# A nanobody against ApaG, side chain by side chain

ApaG is a small bacterial protein. The site in question is a patch of its strands, bordered by a short helix and nearby loops.

Target sequence: MNTSSLGDNIQIHIETAYLNEQSDPEAHRYVFSYHITITNHNSFPVQLISRRWVITDGNEQIQEVMGEGVVGEQPVIQPGESYSYTSGTVLPTEVGSMQGHYAMVSEALGEFIAPIPPFTLALPNALH

Starting nanobody sequence: EVQLVESGGGLVQAGGSLRLSCVASGIIYSGDFMAWYRQPPGNERDWVATIMGGLPLYADSVKGRFTVSRDNAKNTLYLQMNSLEPEDTATYYCWDLQRNIWGQGTLVTVSS

Predicted complex (target, then binder):
């Protein structure tokens, strides 16, 4: 079974925000939140098991984060349904990016990867 | 439903210490992205401290005096407040950023 095709039916939408109060530019600390919505377009339930993040800052330094679940949960997402959560990260630069994947399982067809497309973390005025 | 309940507030003399607790109920979660805010009497709510993945962040006004920490086994967020000043008088709230929920607050009064 080609398990990579199962991930093609997992839609991932991401909204980010800069958390100004928690940030300190003089200390090179830039705090961001991200709100992720995961929609299961497969015809069967899927369960999120773990995540892996690759975080790249504006100096091209890379940090990897791995863990079971998201926000302490391993949700089962029914066909056509969505699951949302919010988390955050700290960058030493005003701009950076995140990408990665969720490891998921379908009881009928086994384990597969849902890729998370790269997205940007930036201050509202970082492009000026 | 997840609910946050703060405790540990009270009356303390300037220079004293208090430890606030925020217990999460309803579900088991990591609580890796949580914060403390405070609202002084007659003023707006101000950020105090955040803990994110074990990384503590502090407002300048409390840096060096307050310590935020998390005990995942007890599902509890702590704020250790040392060298308290009258300007620290406020209702203290915990905030779970991951779920955007707030506790009901615990009052801290620092007298001179």
């Amino acid at each position: 079974m080609n398990t990579s095709s199962l991930g093609d039916n997992i839609q991932i939408h991401i909204e980010t925000a800069y958390l100004n109060e928690q940030s300190d530019p003089e200390a090179h600390r830039y705090v961001f939140s991200y709100h992720i919505t995961i929609t299961n377009h497969n015809s069967f339930p899927v369960q999120l098991i773990s995540r892996r993040w690759v975080i790249t800052d504006g100096n091209e330094q890379i940090q990897e984060v791995m863990g079971e679940g998201v926000v302490g949960e391993q949700p089962v997402i029914q066909p056509g349904e969505s699951y949302s959560y919010t988390s955050g990260t700290v960058l030493p630069t005003e701009v950076g990016s995140m990408q990665g994947h969720y490891a998921m399982v379908s009881e009928a067809l086994g384990e597969f990867i849902a890729p998370i497309p790269p997205f940007t973390l930036a201050l509202p005025n970082a492009l000026h | 439903e997840v609910q946050l309940v703060e405790s540990g507030g009270g009356l303390v003399q300037a220079g004293g210490s208090l430890r606030l607790s925020c217990v999460a109920s309803g579900i088991i979660y990591s609580g890796d992205f949580m914060a403390w805010y405070r609202q002084p009497p007659g003023n707006e709510r101000d950020w105090v401290a955040t803990i994110m993945g074990g990384l503590p962040l502090y407002a300048d006004s409390v840096k060096g005096r307050f310590t935020v920490s998390r005990d995942n086994a007890k599902n509890t967020l702590y704020l250790q407040m040392n060298s308290l000043e009258p300007e620290d008088t406020a209702t203290y709230y915990c905030w779970d950023l991951q779920r955007n929920i707030w506790g009901q607050g615990t009052l801290v009064t620092v007298s001179s």

The site centers on target residues Thr86 to Val90, flanked by Glu21, Gln22 and Arg29 on one side and Val71 and Glu73 on the other. Numbering is sequential along each chain, not by an antibody scheme.

All structures and binding effects here are computed, and none has been tested experimentally. Each step alters the parent, the best nanobody so far, and only improvements carry forward.

## The binding loops CDR1, CDR2 and CDR3

Q: Binder Phe33, in CDR1, rests against target Leu19, Ser87 and Gly88. What does Phe33→Asp do?

A: The variant is predicted to bind more weakly, and no reliable pose emerges. A small, charged group is probably a poor substitute for a ring lying across this uncharged patch.

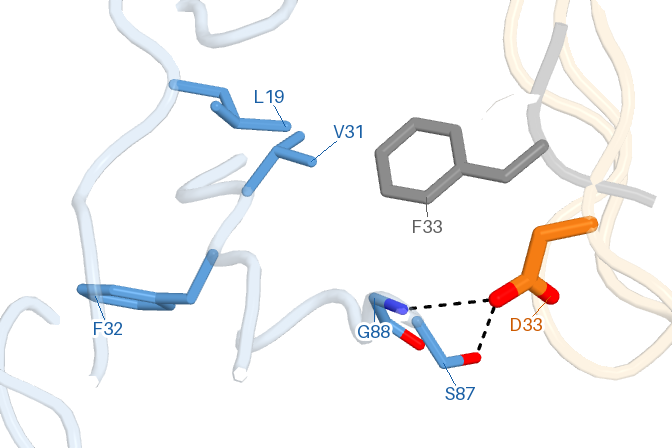
Phe33→Asp near target Leu19, Ser87 and Gly88, with the old side chain gray, the new one orange and target residues blue. In every panel, a dashed line is a polar contact in that particular model; only those that persist from model to model count as bonds in the text.

Q: In CDR2, Leu57 leans on target Arg29. How does Leu57→Tyr fare?

A: Predicted binding is weaker, and the placement becomes uncertain. The ring may be too bulky, though no contacts are available to confirm that.

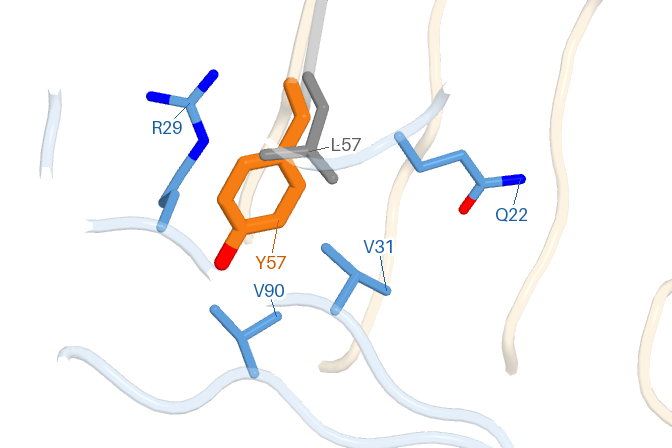
Leu57→Tyr with target Gln22, Arg29 and Val31.

Q: Gln98, in CDR3, touches target Val71 and Thr86. What about Gln98→Asn?

A: This design is predicted to bind more tightly and becomes the parent. Asn98 keeps the Val71 contact and hydrogen-bonds to Thr86's backbone through both its own backbone and its side chain. Being one carbon shorter probably lets the amide and main chain engage the strand together.

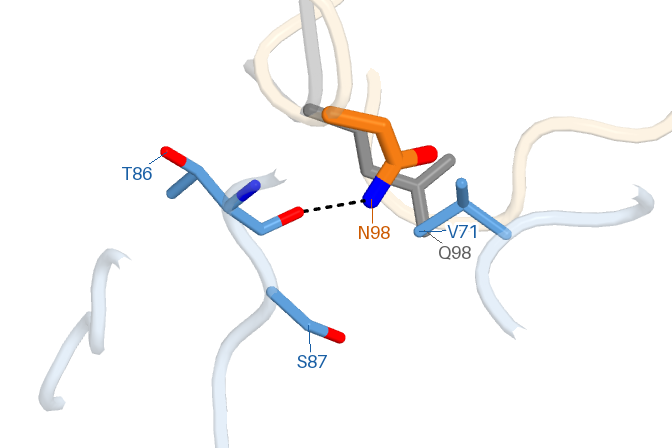
Gln98→Asn with target Val71, Thr86 and Ser87.

Q: Leu55, in CDR2, only grazes target Val90. Does Leu55→Thr matter?

A: Predicted binding is about the same, so the parent stays. Thr55 has no lasting target contact, suggesting that the leucine's light touch contributes little.

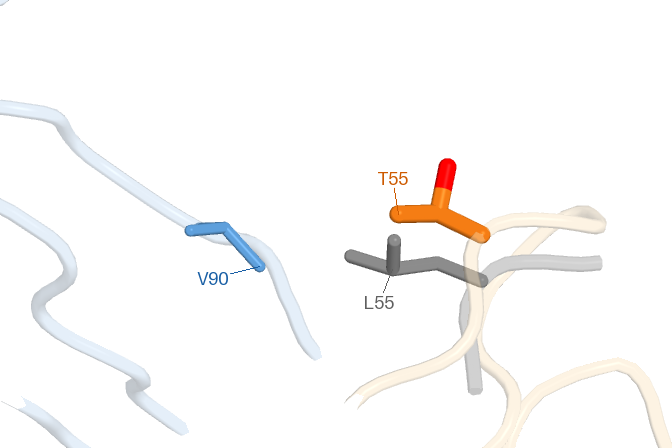
Leu55→Thr beside target Val90.

## Along the target's Thr86–Gly88 strand

Q: Binder Asn98 contacts target Val71 and bonds to Thr86's backbone. What happens with Asn98→Thr?

A: The design is predicted to bind much more weakly. Thr98 sits against Thr86 but loses the hydrogen bonds and the Val71 contact. Its short, branched side chain apparently cannot reproduce the amide's geometry.

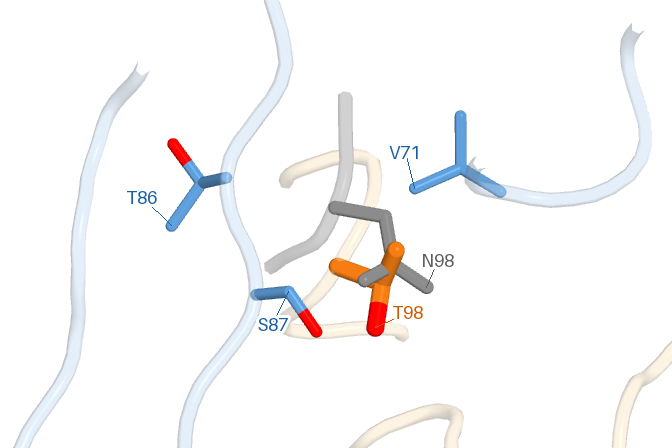
Asn98→Thr with target Val71, Thr86 and Ser87.

Q: In this parent, Phe33 covers target Ser87 and Gly88. What follows from Phe33→Ala?

A: Far weaker binding is predicted. The pose shifts, Ala33 just brushes Thr86, and binder Met52 moves onto target Leu19 and Ser87. A methyl group likely cannot fill the space the ring leaves.

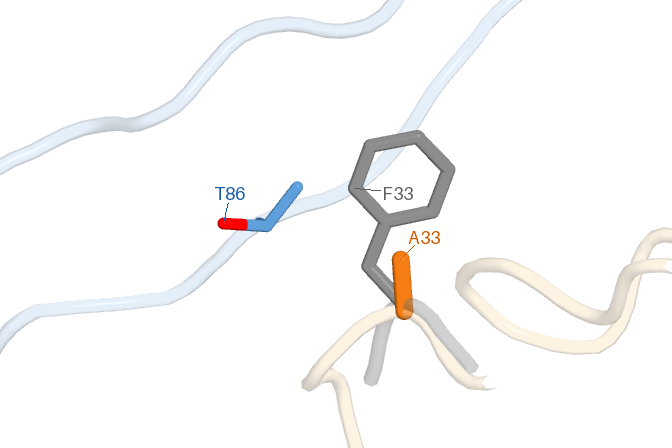
Phe33→Ala near target Thr86, with the old binder overlaid on the new pose.

Q: And Asn98→Leu, replacing the amide that touches target Val71 and bonds to Thr86?

A: It is predicted to bind far more weakly. The nanobody adopts a different pose, with Leu98 against Thr86 and the hydrogen bonds gone. Leucine is close to asparagine in shape, so the missing polar group is the likely cause.

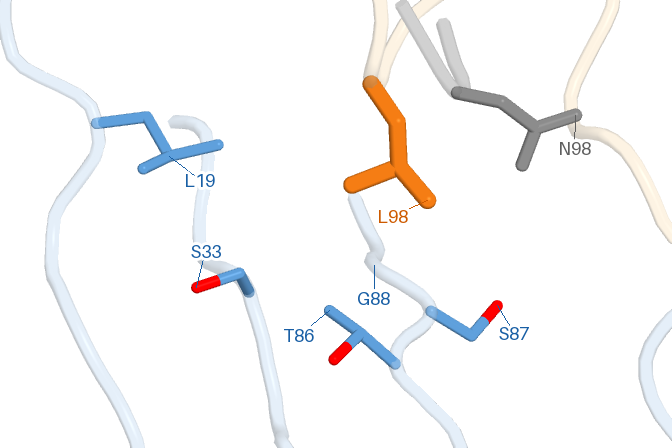
Asn98→Leu near target Thr86, Ser87 and Gly88, with the old binder overlaid on the new pose.

Q: How does Phe33→Leu compare with the ring lying on target Ser87 and Gly88?

A: It is expected to bind more weakly. Leu33 only skims target Ser33, Thr86 and Ser87. Binder Asn98 also loses its main-chain bond to Thr86, and binder Arg99 its salt bridge to target Glu73. The flat ring may help seat CDR3 in a way leucine cannot.

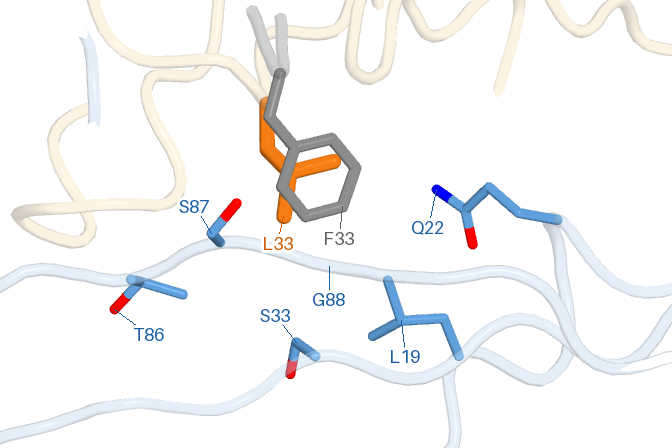
Phe33→Leu with target Ser33, Thr86, Ser87 and Gly88.

## The flanks and the central strand

Q: Ser30, in CDR1, grazes target Val71 and Gly72, while Thr50, in CDR2, touches and hydrogen-bonds to target Gln22. What does Ser30→His + Thr50→Asn do?

A: The pair is predicted to bind much more weakly. In a shifted pose, His30 has no stable partner and Asn50 trades Gln22 for faint contact with target Arg29 and Val90. Binder Tyr37 and Trp47 also let go of target Glu21. Either larger side chain could be responsible.

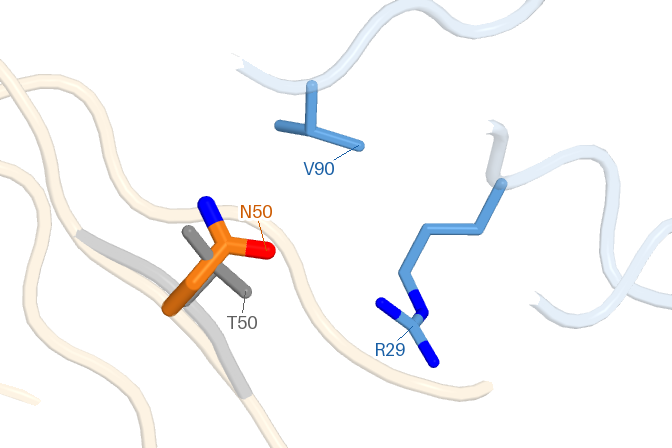
Thr50→Asn near target Arg29 and Val90, with the old binder overlaid on the new pose.

Q: Asn98→Asp puts an acid where the amide meets target Val71 and Thr86. What is the effect?

A: Predicted binding is far weaker. Asp98 retains the Val71 contact and the main-chain bond, but loses the side-chain bond to Thr86's backbone. A carboxylate cannot donate a hydrogen bond, and burying its charge probably adds a cost.

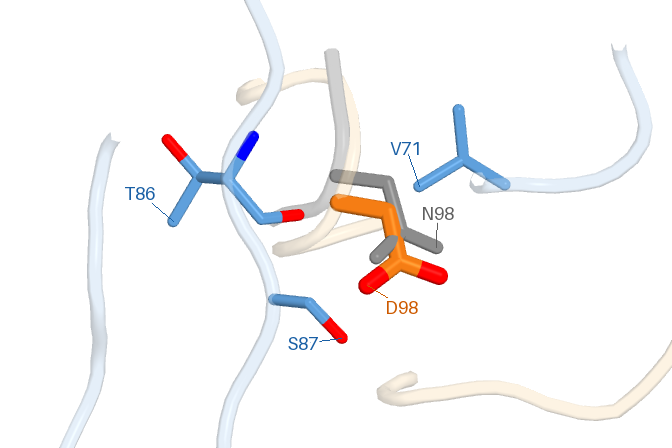
Asn98→Asp with target Val71, Thr86 and Ser87.

Q: Leu57 still lies against target Arg29. How does Leu57→Ile do?

A: Modeled binding is essentially unchanged, and the parent stands. Ile57 makes the same contact, so a medium aliphatic side chain seems sufficient here.

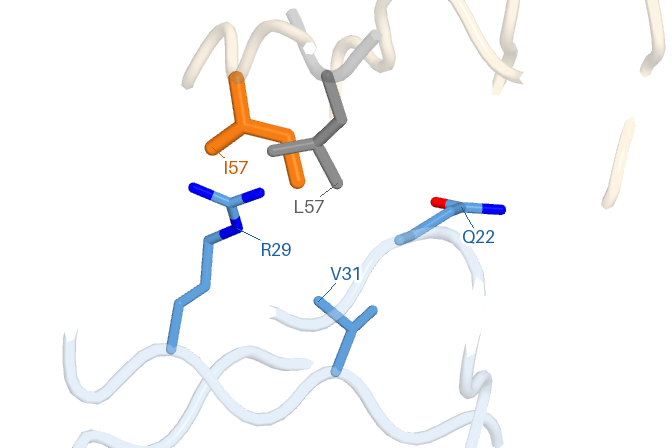
Leu57→Ile with target Gln22, Arg29 and Val31.

Q: Phe33 covers target Ser87 and Gly88, and Arg99, in CDR3, bonds to target Val71's backbone and pairs with Glu73. What about Phe33→Ser + Arg99→Ile?

A: Together they are predicted to bind far more weakly. Ser33 hardly reaches Gly88, and Ile99 finds no lasting partner. A new salt bridge from binder Lys63 to target Asp24 evidently does not compensate. Both losses could matter, and this step cannot separate them.

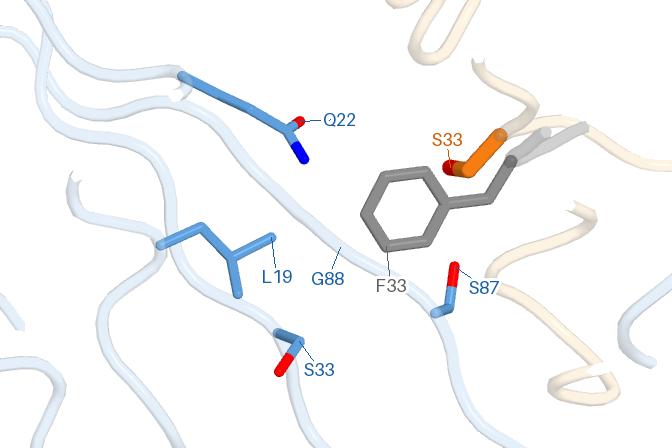
Phe33→Ser with target Leu19, Ser87 and Gly88.

Q: Thr50 touches target Gln22 and hydrogen-bonds to it. What comes of Thr50→Ser?

A: The prediction is about level, so Thr50 stays. Ser50 keeps the hydrogen bond without the packing, and some contacts elsewhere rearrange. The hydroxyl seems to matter more than the methyl.

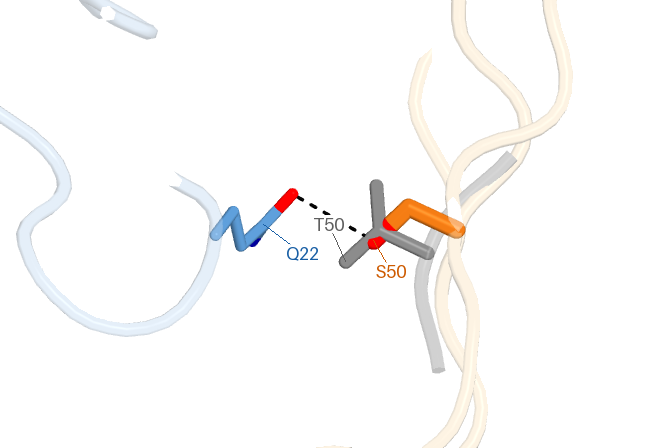
Thr50→Ser beside target Gln22.

Q: What does Asn98→Gly do, removing the side chain that meets target Val71 and Thr86?

A: The variant is predicted to bind more weakly, though by less than with Thr, Leu or Asp. Gly98 only brushes Val71, Tyr85 and Thr86, without the hydrogen bonds. An empty space may cost less than a mismatched side chain.

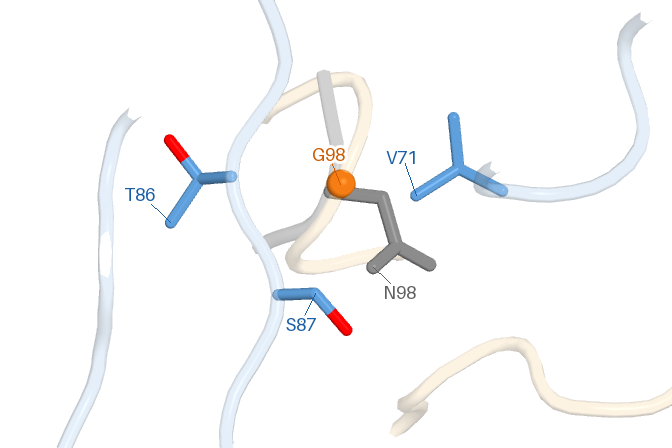
Asn98→Gly with target Val71, Thr86 and Ser87.

Q: Arg99 engages target Glu73 and Val71's backbone. How does Arg99→Ala fare?

A: Weaker binding is predicted. Ala99 has no steady partner, and the pose shifts, separating binder Asn98 from Val71 and Leu57 from target Arg29. The long, positive side chain probably anchors this flank.

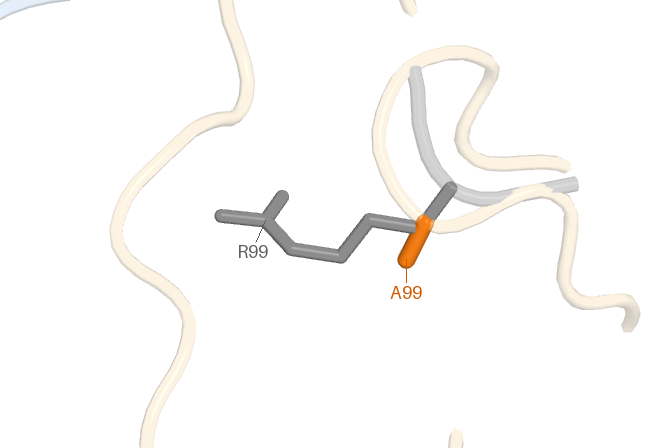
Arg99→Ala, with the old binder overlaid on the new pose and no target residue close enough to draw.

## Around CDR2

Q: Binder Met52 spreads over target Val31, Gly88, Thr89 and Val90. What does Met52→Ile do?

A: It is predicted to bind more tightly and joins Asn98 in the new parent. Ile52 gives up Val31 but keeps the rest, so added contacts do not explain the gain. Perhaps the stiffer side chain loses less freedom on binding.

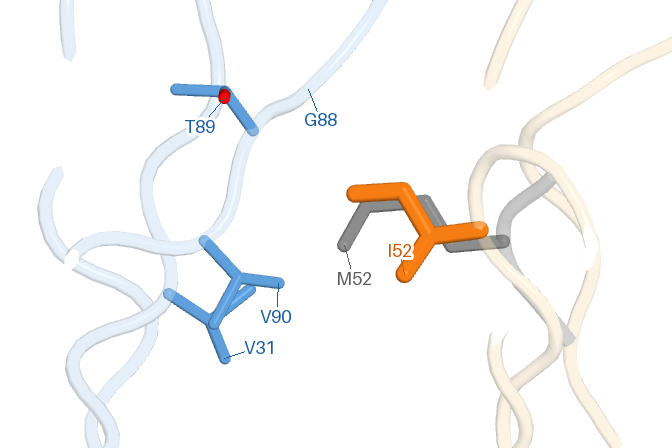
Met52→Ile with target Val31, Gly88, Thr89 and Val90.

Q: Ile27, in CDR1, has no regular target contact, while Leu55 now rests on target Val90. What happens with Ile27→Tyr + Leu55→Thr?

A: The pair is predicted to bind more tightly, and both changes carry forward. Neither new residue holds a target contact, though binder Ser30 settles against target Val71, so the effect may be indirect. Leu55→Thr alone made little difference in an earlier parent, but Tyr27 is never tried alone, so the credit remains uncertain.

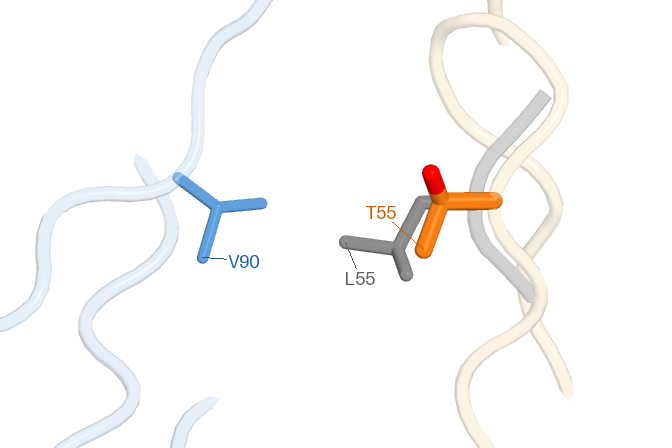
Leu55→Thr beside target Val90.

Q: Tyr58, in CDR2, lightly touches target Arg29. Does Tyr58→Asn make a difference?

A: Predicted binding stays about the same, and the parent is kept. Asn58 is just as marginal a neighbor to Arg29, suggesting little role for the ring.

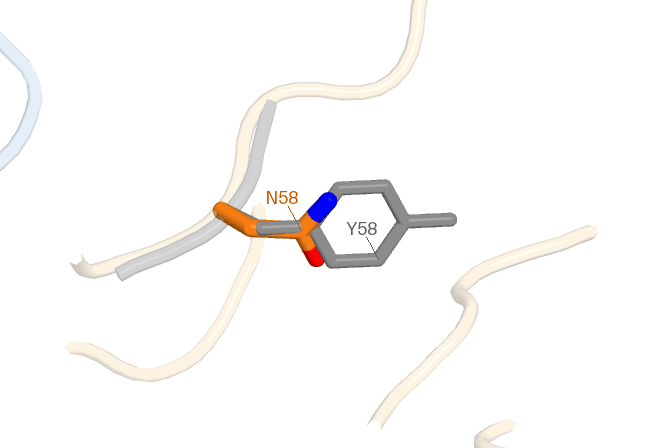
Tyr58→Asn, with no target residue close enough to draw.

## What ApaG wants from a binder

The best design carries Ile27→Tyr + Met52→Ile + Leu55→Thr + Gln98→Asn. It is predicted to bind much more tightly than the start, with a confidently modeled interface.

Final nanobody sequence: EVQLVESGGGLVQAGGSLRLSCVASGYIYSGDFMAWYRQPPGNERDWVATIIGGTPLYADSVKGRFTVSRDNAKNTLYLQMNSLEPEDTATYYCWDLNRNIWGQGTLVTVSS

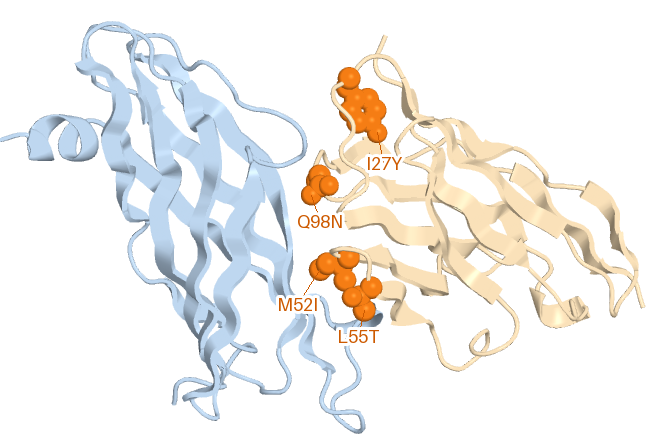
The final complex, with the target pale blue, the binder pale orange and side chains that differ from the start as orange spheres.

The predictions favor a close fit to the target's central strand: asparagine at binder position 98 to bond with Thr86's backbone, phenylalanine at 33 over Ser87 and Gly88, and isoleucine at 52 against Gly88 to Val90.

On the flanks, they favor arginine at 99 for target Glu73 and Val71, a small hydroxyl side chain at 50 for Gln22, and leucine or isoleucine at 57 against Arg29. Framework Tyr37 and Trp47 meet the target's helix but are never varied, while positions 55 and 58 appear tolerant.

The models argue against shrinking or charging Phe33, replacing Asn98 even with a look-alike, removing the arginine at 99, or putting tyrosine at 57.